The target is a cupin type-2 domain-containing protein from Actinomycetes.

Target sequence: MSSKEQMAGSAESQARLAELSSAITVLQSAKPPFVPEGAEGMTIRVDYPPGNPGLPPHRHSGPAFGYVLEGEMLFELEGEPERVIRAGETFWEPGGEVIHYQDGNNRTDAWSRFIVTMFCAPGQPMVTLVDDEELVQRRHLRAPRPGA

Starting minibinder: NDDNYEVYVQIILTRQTDGDGDLIWNLSVFIYEVDSDDRDDFVVMATFSDIDDDADDILDEGYDYLDDLDEDDYSEDVQDGIEEAKDRLDDLR

Co-folded model of the target and the binder:
């Protein structure tokens, strides 16, 4: 028996232990600044075809936590630089006054799909769009975009 | 330019609980344009809510709102979006 066979057995044992040790993995941990009193939790699935830019700038009445199942999301919140969220990665947003500028499919050649759990104030719609006058008034809070 | 995403339609119909604990329907209808060269086109945005057990009344309210819009105020592409939204609301009934 060679030393390579002994090392192979040890590597297989460590691979099995690593698999068992990863049964619970924290993908995201965040402290929302608030959760609406009496909030209703909703989990939704968003499926965007290639090139779909998502919603116009909008708000949610409470915090949301998301996960990208497939493809790539272009994600931008007021006060933060835009970033690409890839499959297997998470995102979150505080809701309230913070404008969600971009939530579209970053792929022009594939679908992108997300799961989002959000906590909505009772009776409030899931999404409220922000009108152009307010966007102008708040533009100074938007982070510079790379490649713009 | 890319003509495939000039106008977008999003309809969001949810069953949720209001602040008094009553089950309600919320309907949001959004028709919007992204990266358009025509800056005169408008985003159509309307939100409705209703306590009814059946969504038919709120879907009718959304349909009637769209049907009452003056199409001459909108570009041809937005007019097509309005008609698509009406068709989707009708199909949900």
């Amino acid at each position: 028996m060679s030393s390579k066979e002994q090392m192979a057995g040890s590597a297989e044992s460590q691979a099995r232990l690593a698999e068992l040790s990863s049964a619970i993995t924290v993908l995201q941990s965040a402290k929302p600044p608030f959760v609406p009193e009496g909030a209703e939790g909703m989990t939704i699935r968003v499926d965007y075809p290639p090139g779909n830019p998502g919603l116009p700038p909008h708000r949610h009445s409470g915090p949301a936590f998301g996960y990208v199942l497939e493809g790539e999301m272009l994600f931008e919140l007021e006060g933060e630089p835009e970033r690409v969220i890839r499959a297997g990665e998470t995102f979150w947003e505080p809701g309230g006054e913070v404008i969600h500028y971009q939530d579209g499919n970053n792929r022009t050649d594939a679908w992108s799909r997300f799961i989002v759990t959000m906590f909505c104030a009772p009776g409030q719609p899931m999404v409220t769009l922000v009108d152009d006058e307010e966007l102008v008034q708040r533009r100074h809070l938007r982070a510079p975009r790379p490649g713009a | 330019n890319d003509d495939n995403y000039e106008v977008y339609v999003q309809i969001i119909l949810t069953r949720q609980t209001d602040g008094d604990g009553d089950l309600i329907w919320n309907l949001s209808v959004f028709i919007y344009e992204v990266d358009s060269d025509d800056r005169d086109d408008f985003v159509v945005m309307a939100t409705f809510s209703d306590i009814d057990d059946d969504a038919d009344d709120i879907l009718d309210e959304g349909y009637d709102y769209l049907d009452d819009l003056d199409e001459d105020d909108y570009s041809e592409d937005v007019q097509d979006g309005i008609e698509e939204a009406k068709d989707r609301l009708d199909d949900l009934r």

Every structure and outcome here is a computed prediction, with no affinity measurement behind it.

The first mutant, T47L, ranks lower than the starting design. On binder strand 3, T47 rests against target P125, whereas the leucine version has no reliable docking pose. A larger side chain without a hydroxyl may fit poorly in this arrangement.

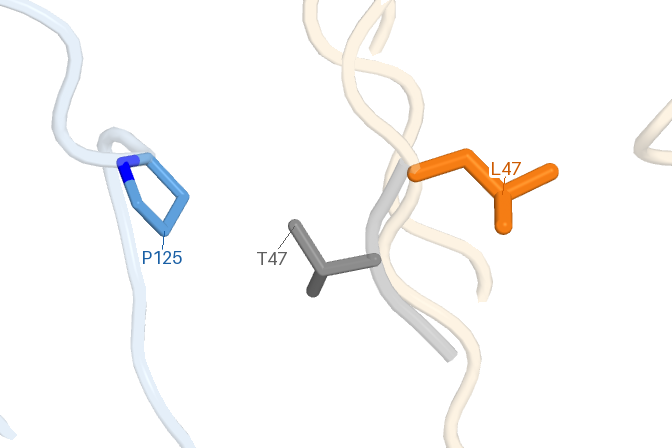
T47L near target P125, overlaid on the earlier pose, with the old side chain gray, the new one orange and target residues blue. The close-ups each come from a single predicted structure, whose polar contacts are dashed; the text counts only contacts that most of the models share.

Q10M/G19K/I58L has a positive predicted effect and becomes the baseline. On strand 1, M10 keeps the glutamine's contact with target L55, plausibly giving that leucine a better hydrophobic partner. Loop position 19 still only grazes target P122, and position 58 in helix 1 makes no lasting contact. No substitution can be credited alone.

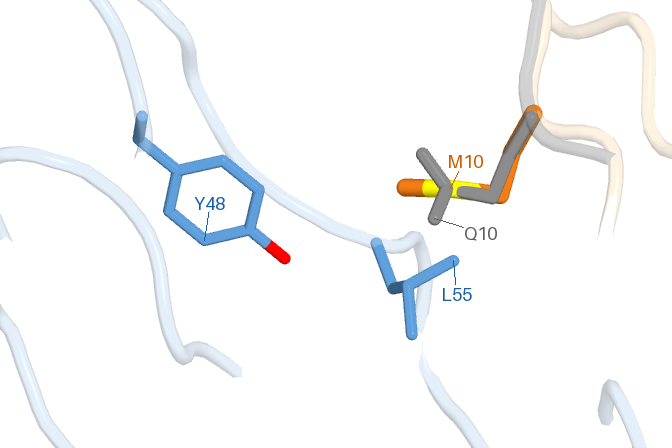
Q10M with target Y48 and L55.

Y8W/M10P/D18M is far inferior by the score, and its placement on the target is uncertain. In the baseline's strand 1, Y8 lies against target P53, M10 meets target L55, and D18 brushes target P122 and G123. Proline lacks the backbone NH used in strand pairing, making M10P a suspect, though the other substitutions may contribute.

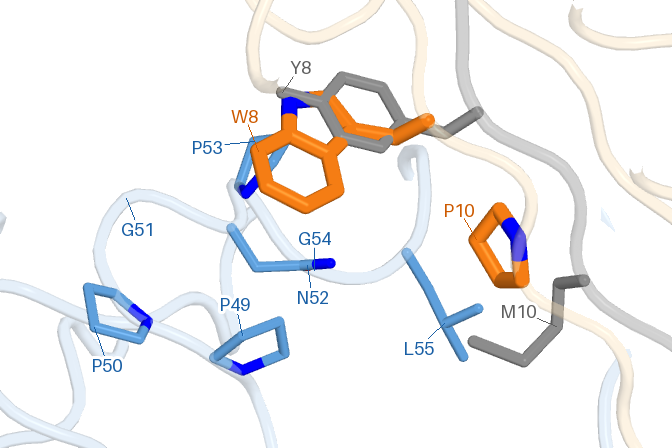
Y8W/M10P beside the target stretch from P49 to L55.

For R15N, the predicted effect is strongly negative. Binder R15, on strand 1, only skims target E40, yet the mutant cannot be docked with confidence. Lost charge attraction or asparagine's weaker preference for strands could matter, but the contact alone does not explain such a drop.

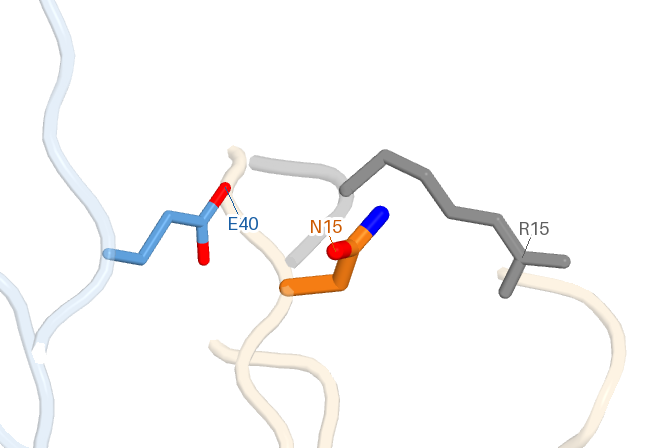
R15N with target E40.

T47L, now made on the baseline carrying Q10M/G19K/I58L, ranks far lower. Replacing the threonine that sits on target P125 again leaves no dependable pose, so those earlier substitutions do not make leucine acceptable here.

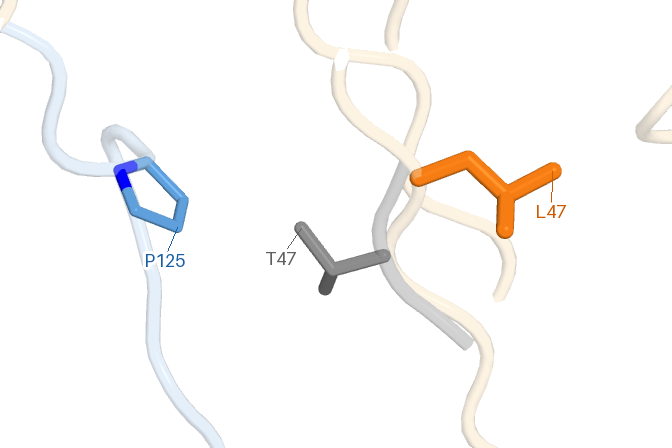
T47L overlaid on the earlier pose, near target P125.

T14S/T17P/F42M is inferior by the score. On strand 1, position 14 keeps its faint contact with target M126. P17 retains the backbone hydrogen bond to target G123 but merely leans on target E40, where T17 made another through its backbone. On strand 3, M42 gains packing against target P56 and L129, which may not repay the lost bond.

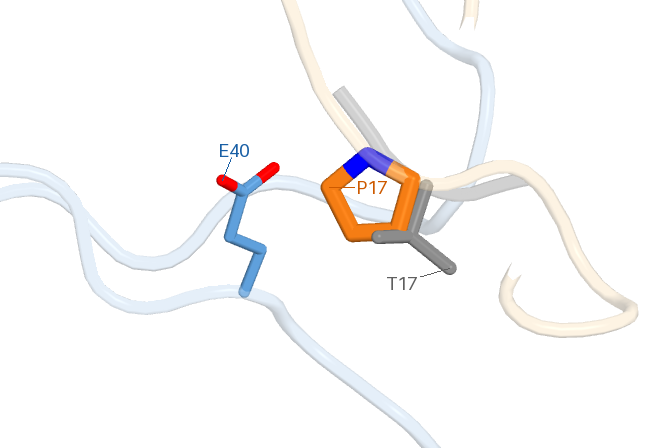
T17P with target E40.

Q16F/F30Y/D40E ranks much lower and yields no trustworthy pose. Binder Q16, on strand 1, rests on target M42 and hydrogen-bonds to the backbone of target Q124, a bond phenylalanine's ring cannot make. On strand 2, F30Y brings a hydroxyl to a ring that sat against hydrophobic target L55, V127 and L129. Loop substitution D40E keeps a negative charge that lay near target D132. Any of these could be responsible.

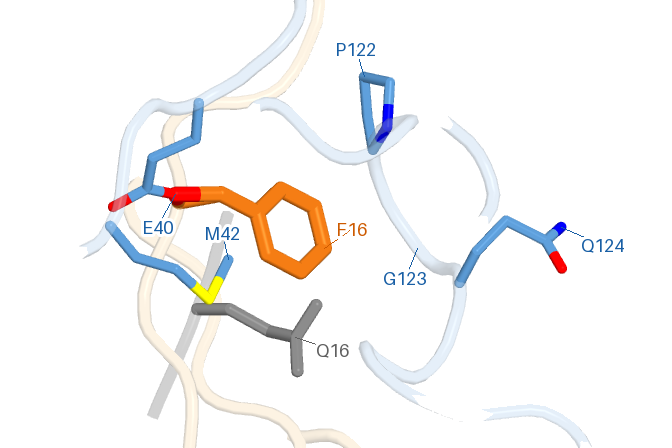
Q16F with target E40, M42 and P122 to Q124.

The predicted effect of M45S is positive, and this mutant is the new baseline. On strand 3, serine touches target L129 just as methionine did. A smaller side chain may let the sheet settle more comfortably, although the unchanged contact does not reveal the reason.

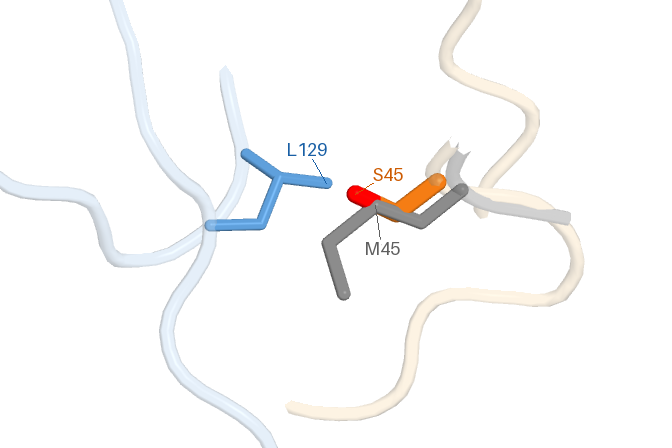
M45S with target L129.

D2N is far inferior by the score. This loop position near the binder's N-terminus goes from no stable contact to grazing target T108. Elsewhere, binder T14 gains target M42 and binder Q16 gains target E40, but binder Y32 loses packing on target G54 and L55, and binder S45 leaves target L129. The cost may lie in those distant losses, though how D2N causes them is unclear.

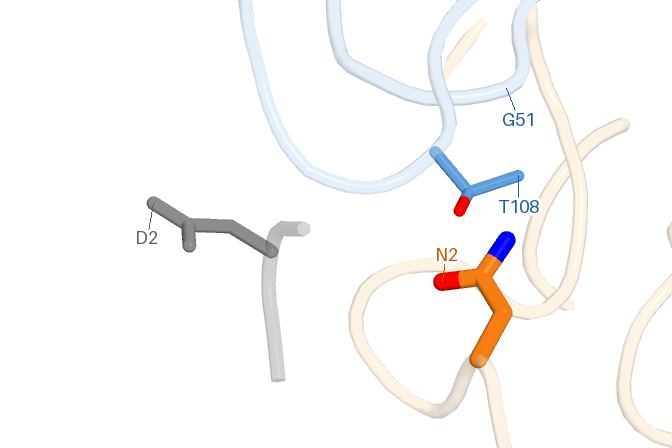
D2N with target G51 and T108, the old binder overlaid on the new pose.

I12R has a large negative predicted effect. Binder I12, on strand 1, nestles against target M126 and V127, while the arginine mutant finds no convincing pose. A long, charged side chain is probably a poor match for this hydrophobic patch.

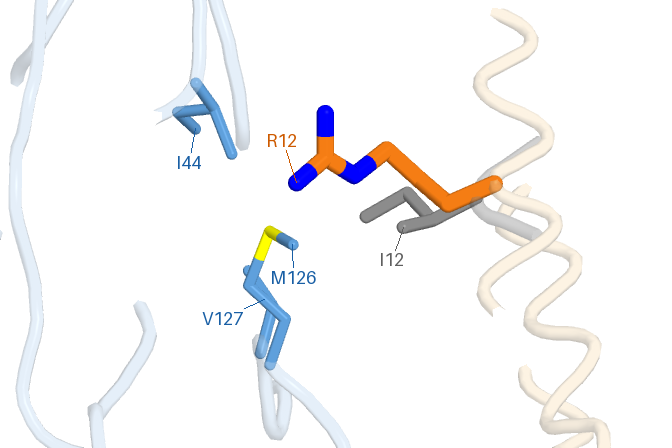
I12R overlaid on the earlier pose, with target I44, M126 and V127.

N26R/R39H/D40E ranks far below the baseline, with no reliable placement. On strand 2, N26 hydrogen-bonds to the backbone of target G123, and loop residue R39 does so to the backbones of target P53 and L55. Lengthening the first and shortening the second could break these bonds. D40E also preserves the charge of a residue that lay against target L135, close to like-charged target D132. The effects cannot be separated.

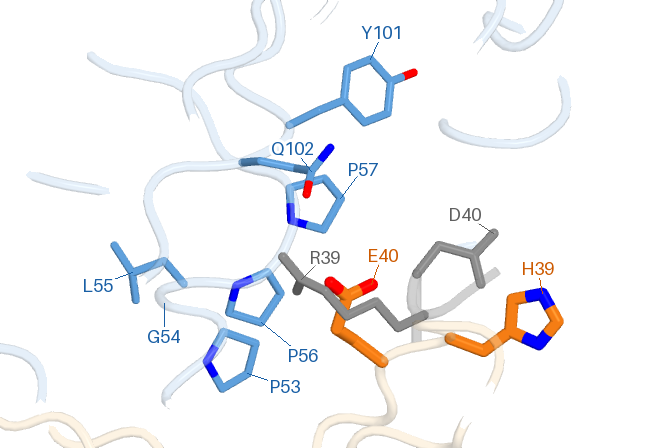
R39H/D40E with target P53 to P57, Y101 and Q102.

S36A/T47L/E61A is far superior by the score and takes over as the baseline. Neither loop position 36 nor helix position 61 has a steady target contact before or after. The pose shifts, however, and L47 lies on target L129, a natural hydrophobic partner, where T47 met target P125. Binder T17 adds a hydrogen bond to target E40, while binder N26 and R39 now bond to the backbones of target Q124 and N105, respectively. Binder D41 escapes the like charge of target D132, though binder Y32 loses target L55 and binder F42 loses target L129. Since T47L alone ranked lower on earlier baselines, its value seems to depend on the surrounding sequence and pose.

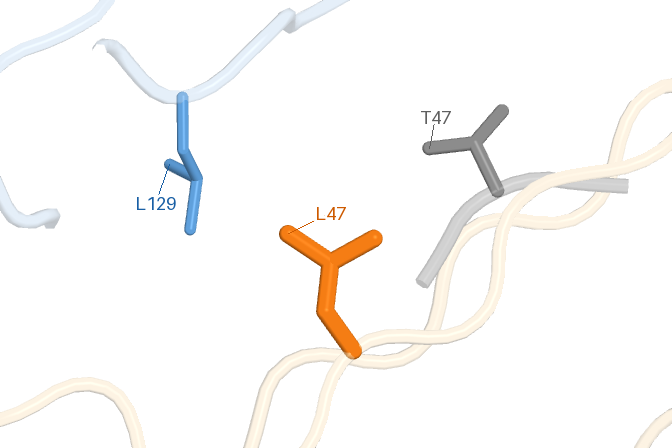
T47L with target L129, the old binder overlaid on the new pose.

With R39I/L47E/I51Q, the predicted effect is sharply negative. I39 only brushes target P57, giving up arginine's packing on target P53 and its bond to target N105. On strand 3, E47 moves from target L129 to P125, and Q51 loses a faint contact with target G123. Several recent gains reverse: the added bonds from binder T17 and N26 disappear, and binder D41 is again near target D132. Binder D40 also loses its salt bridge to target R142. Regained packing by binder Y32 and F42 apparently cannot compensate.

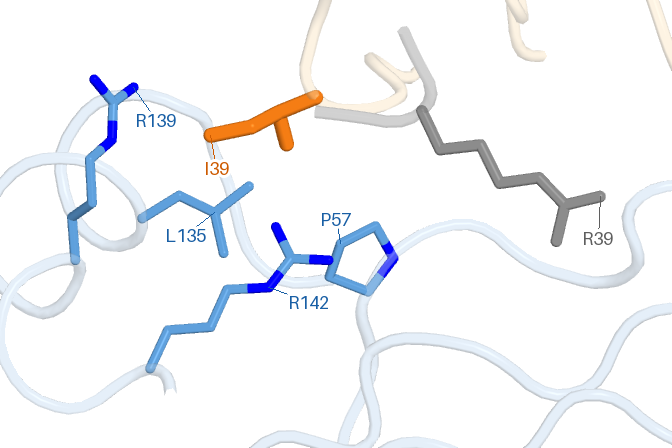
R39I with target P57, L135, R139 and R142, the old binder overlaid on the new pose.

Y8V/T14I/R39H ranks much lower, and its pose is unresolved. Valine removes the binder ring covering target N52 and P53, and histidine may be too short to replace arginine's contacts with target P53 and N105. Binder T14 only grazed target M126. Every mutant replacing R39 has fallen steeply, but always with other substitutions present.

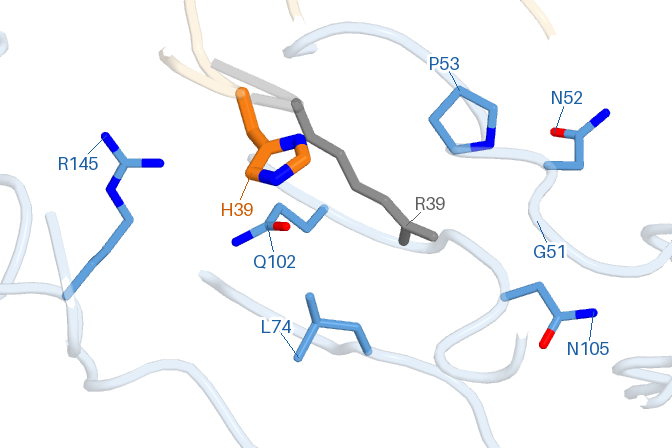
R39H with target G51 to P53, L74, Q102, N105 and R145.

D41R/F42Q/V44L, all on strand 3, is inferior by the score. R41 gains only a glancing contact with target P56 and P57. Q42 loses phenylalanine's packing on target P56, P57 and L135, and L44 loses valine's on target P56 and L129. Binder N26 also lets go of target Q124 and P125, and binder R39 of target P53. These losses likely outweigh new contacts from binder Y32 to target L55 and binder S45 to target L129.

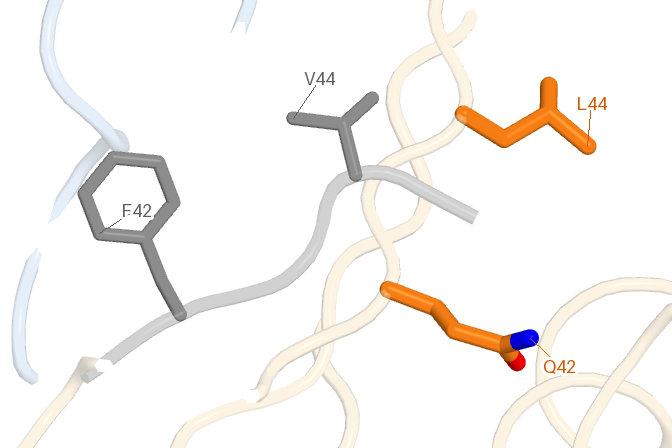
F42Q/V44L, the old binder overlaid on the new pose, with no target residue near enough to draw.

L47V ranks about level with the baseline, which is kept. The shorter valine scarcely reaches target L129, while binder T14 gains packing on target M42 and binder D40 a hydrogen bond to target Q102. These may offset the loss, or close packing at position 47 may not be essential.

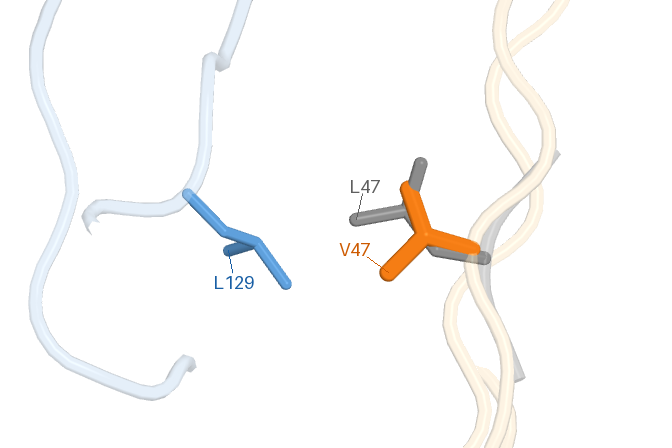
L47V with target L129.

The predicted effect of N26S is roughly neutral, and it is not carried forward. Serine gives up the hydrogen bond to the backbone of target Q124 and only skims target P125. New packing of binder I51 on target G123 and Q124, and of binder T14 on target M42, may make up the difference.

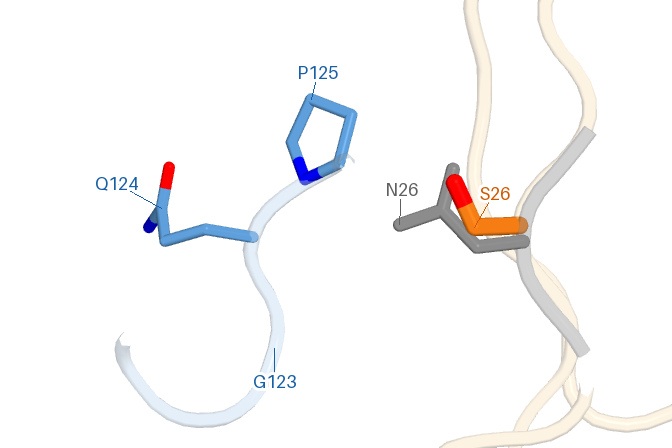
N26S with target G123, Q124 and P125.

The best design carries Q10M/G19K/S36A/M45S/T47L/I58L/E61A. It ranks far higher than the start, and its interface is predicted with confidence.

Final sequence: NDDNYEVYVMIILTRQTDKDGDLIWNLSVFIYEVDADDRDDFVVSALFSDIDDDADDLLDAGYDYLDDLDEDDYSEDVQDGIEEAKDRLDDLR

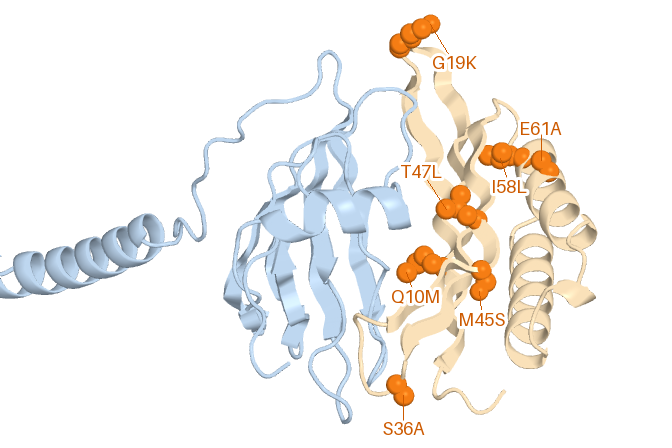
The final complex, with the target pale blue, the binder pale orange and side chains differing from the start as orange spheres.

For this target, the predictions favor a sheet that lays hydrophobic side chains across two loop regions. Binder Y8, M10, Y32 and V34 cover the target stretch from N52 to P56. Binder I12 and F30 meet target M126, V127 and L129 between them, while binder F42 and V44 extend the cover to target P56, P57 and L135. Serine is preferred to methionine at binder position 45, and leucine or valine serves at 47 in the final background.

Polar anchors complete the modelled interface: binder Q16 bonds to the backbone of target Q124, binder T17 to target E40 and G123, and binder R39 to the backbone of target N105. Binder D40 pairs with target R142 and R145, and position 26 accepts asparagine or serine.

The predictions disfavor arginine at binder position 12 and the substitutions R15N and D2N, despite the slight contact at those last two sites. On weaker evidence from combined substitutions, they also argue against proline in strand 1, replacing binder R39, and putting polar side chains on the hydrophobic face.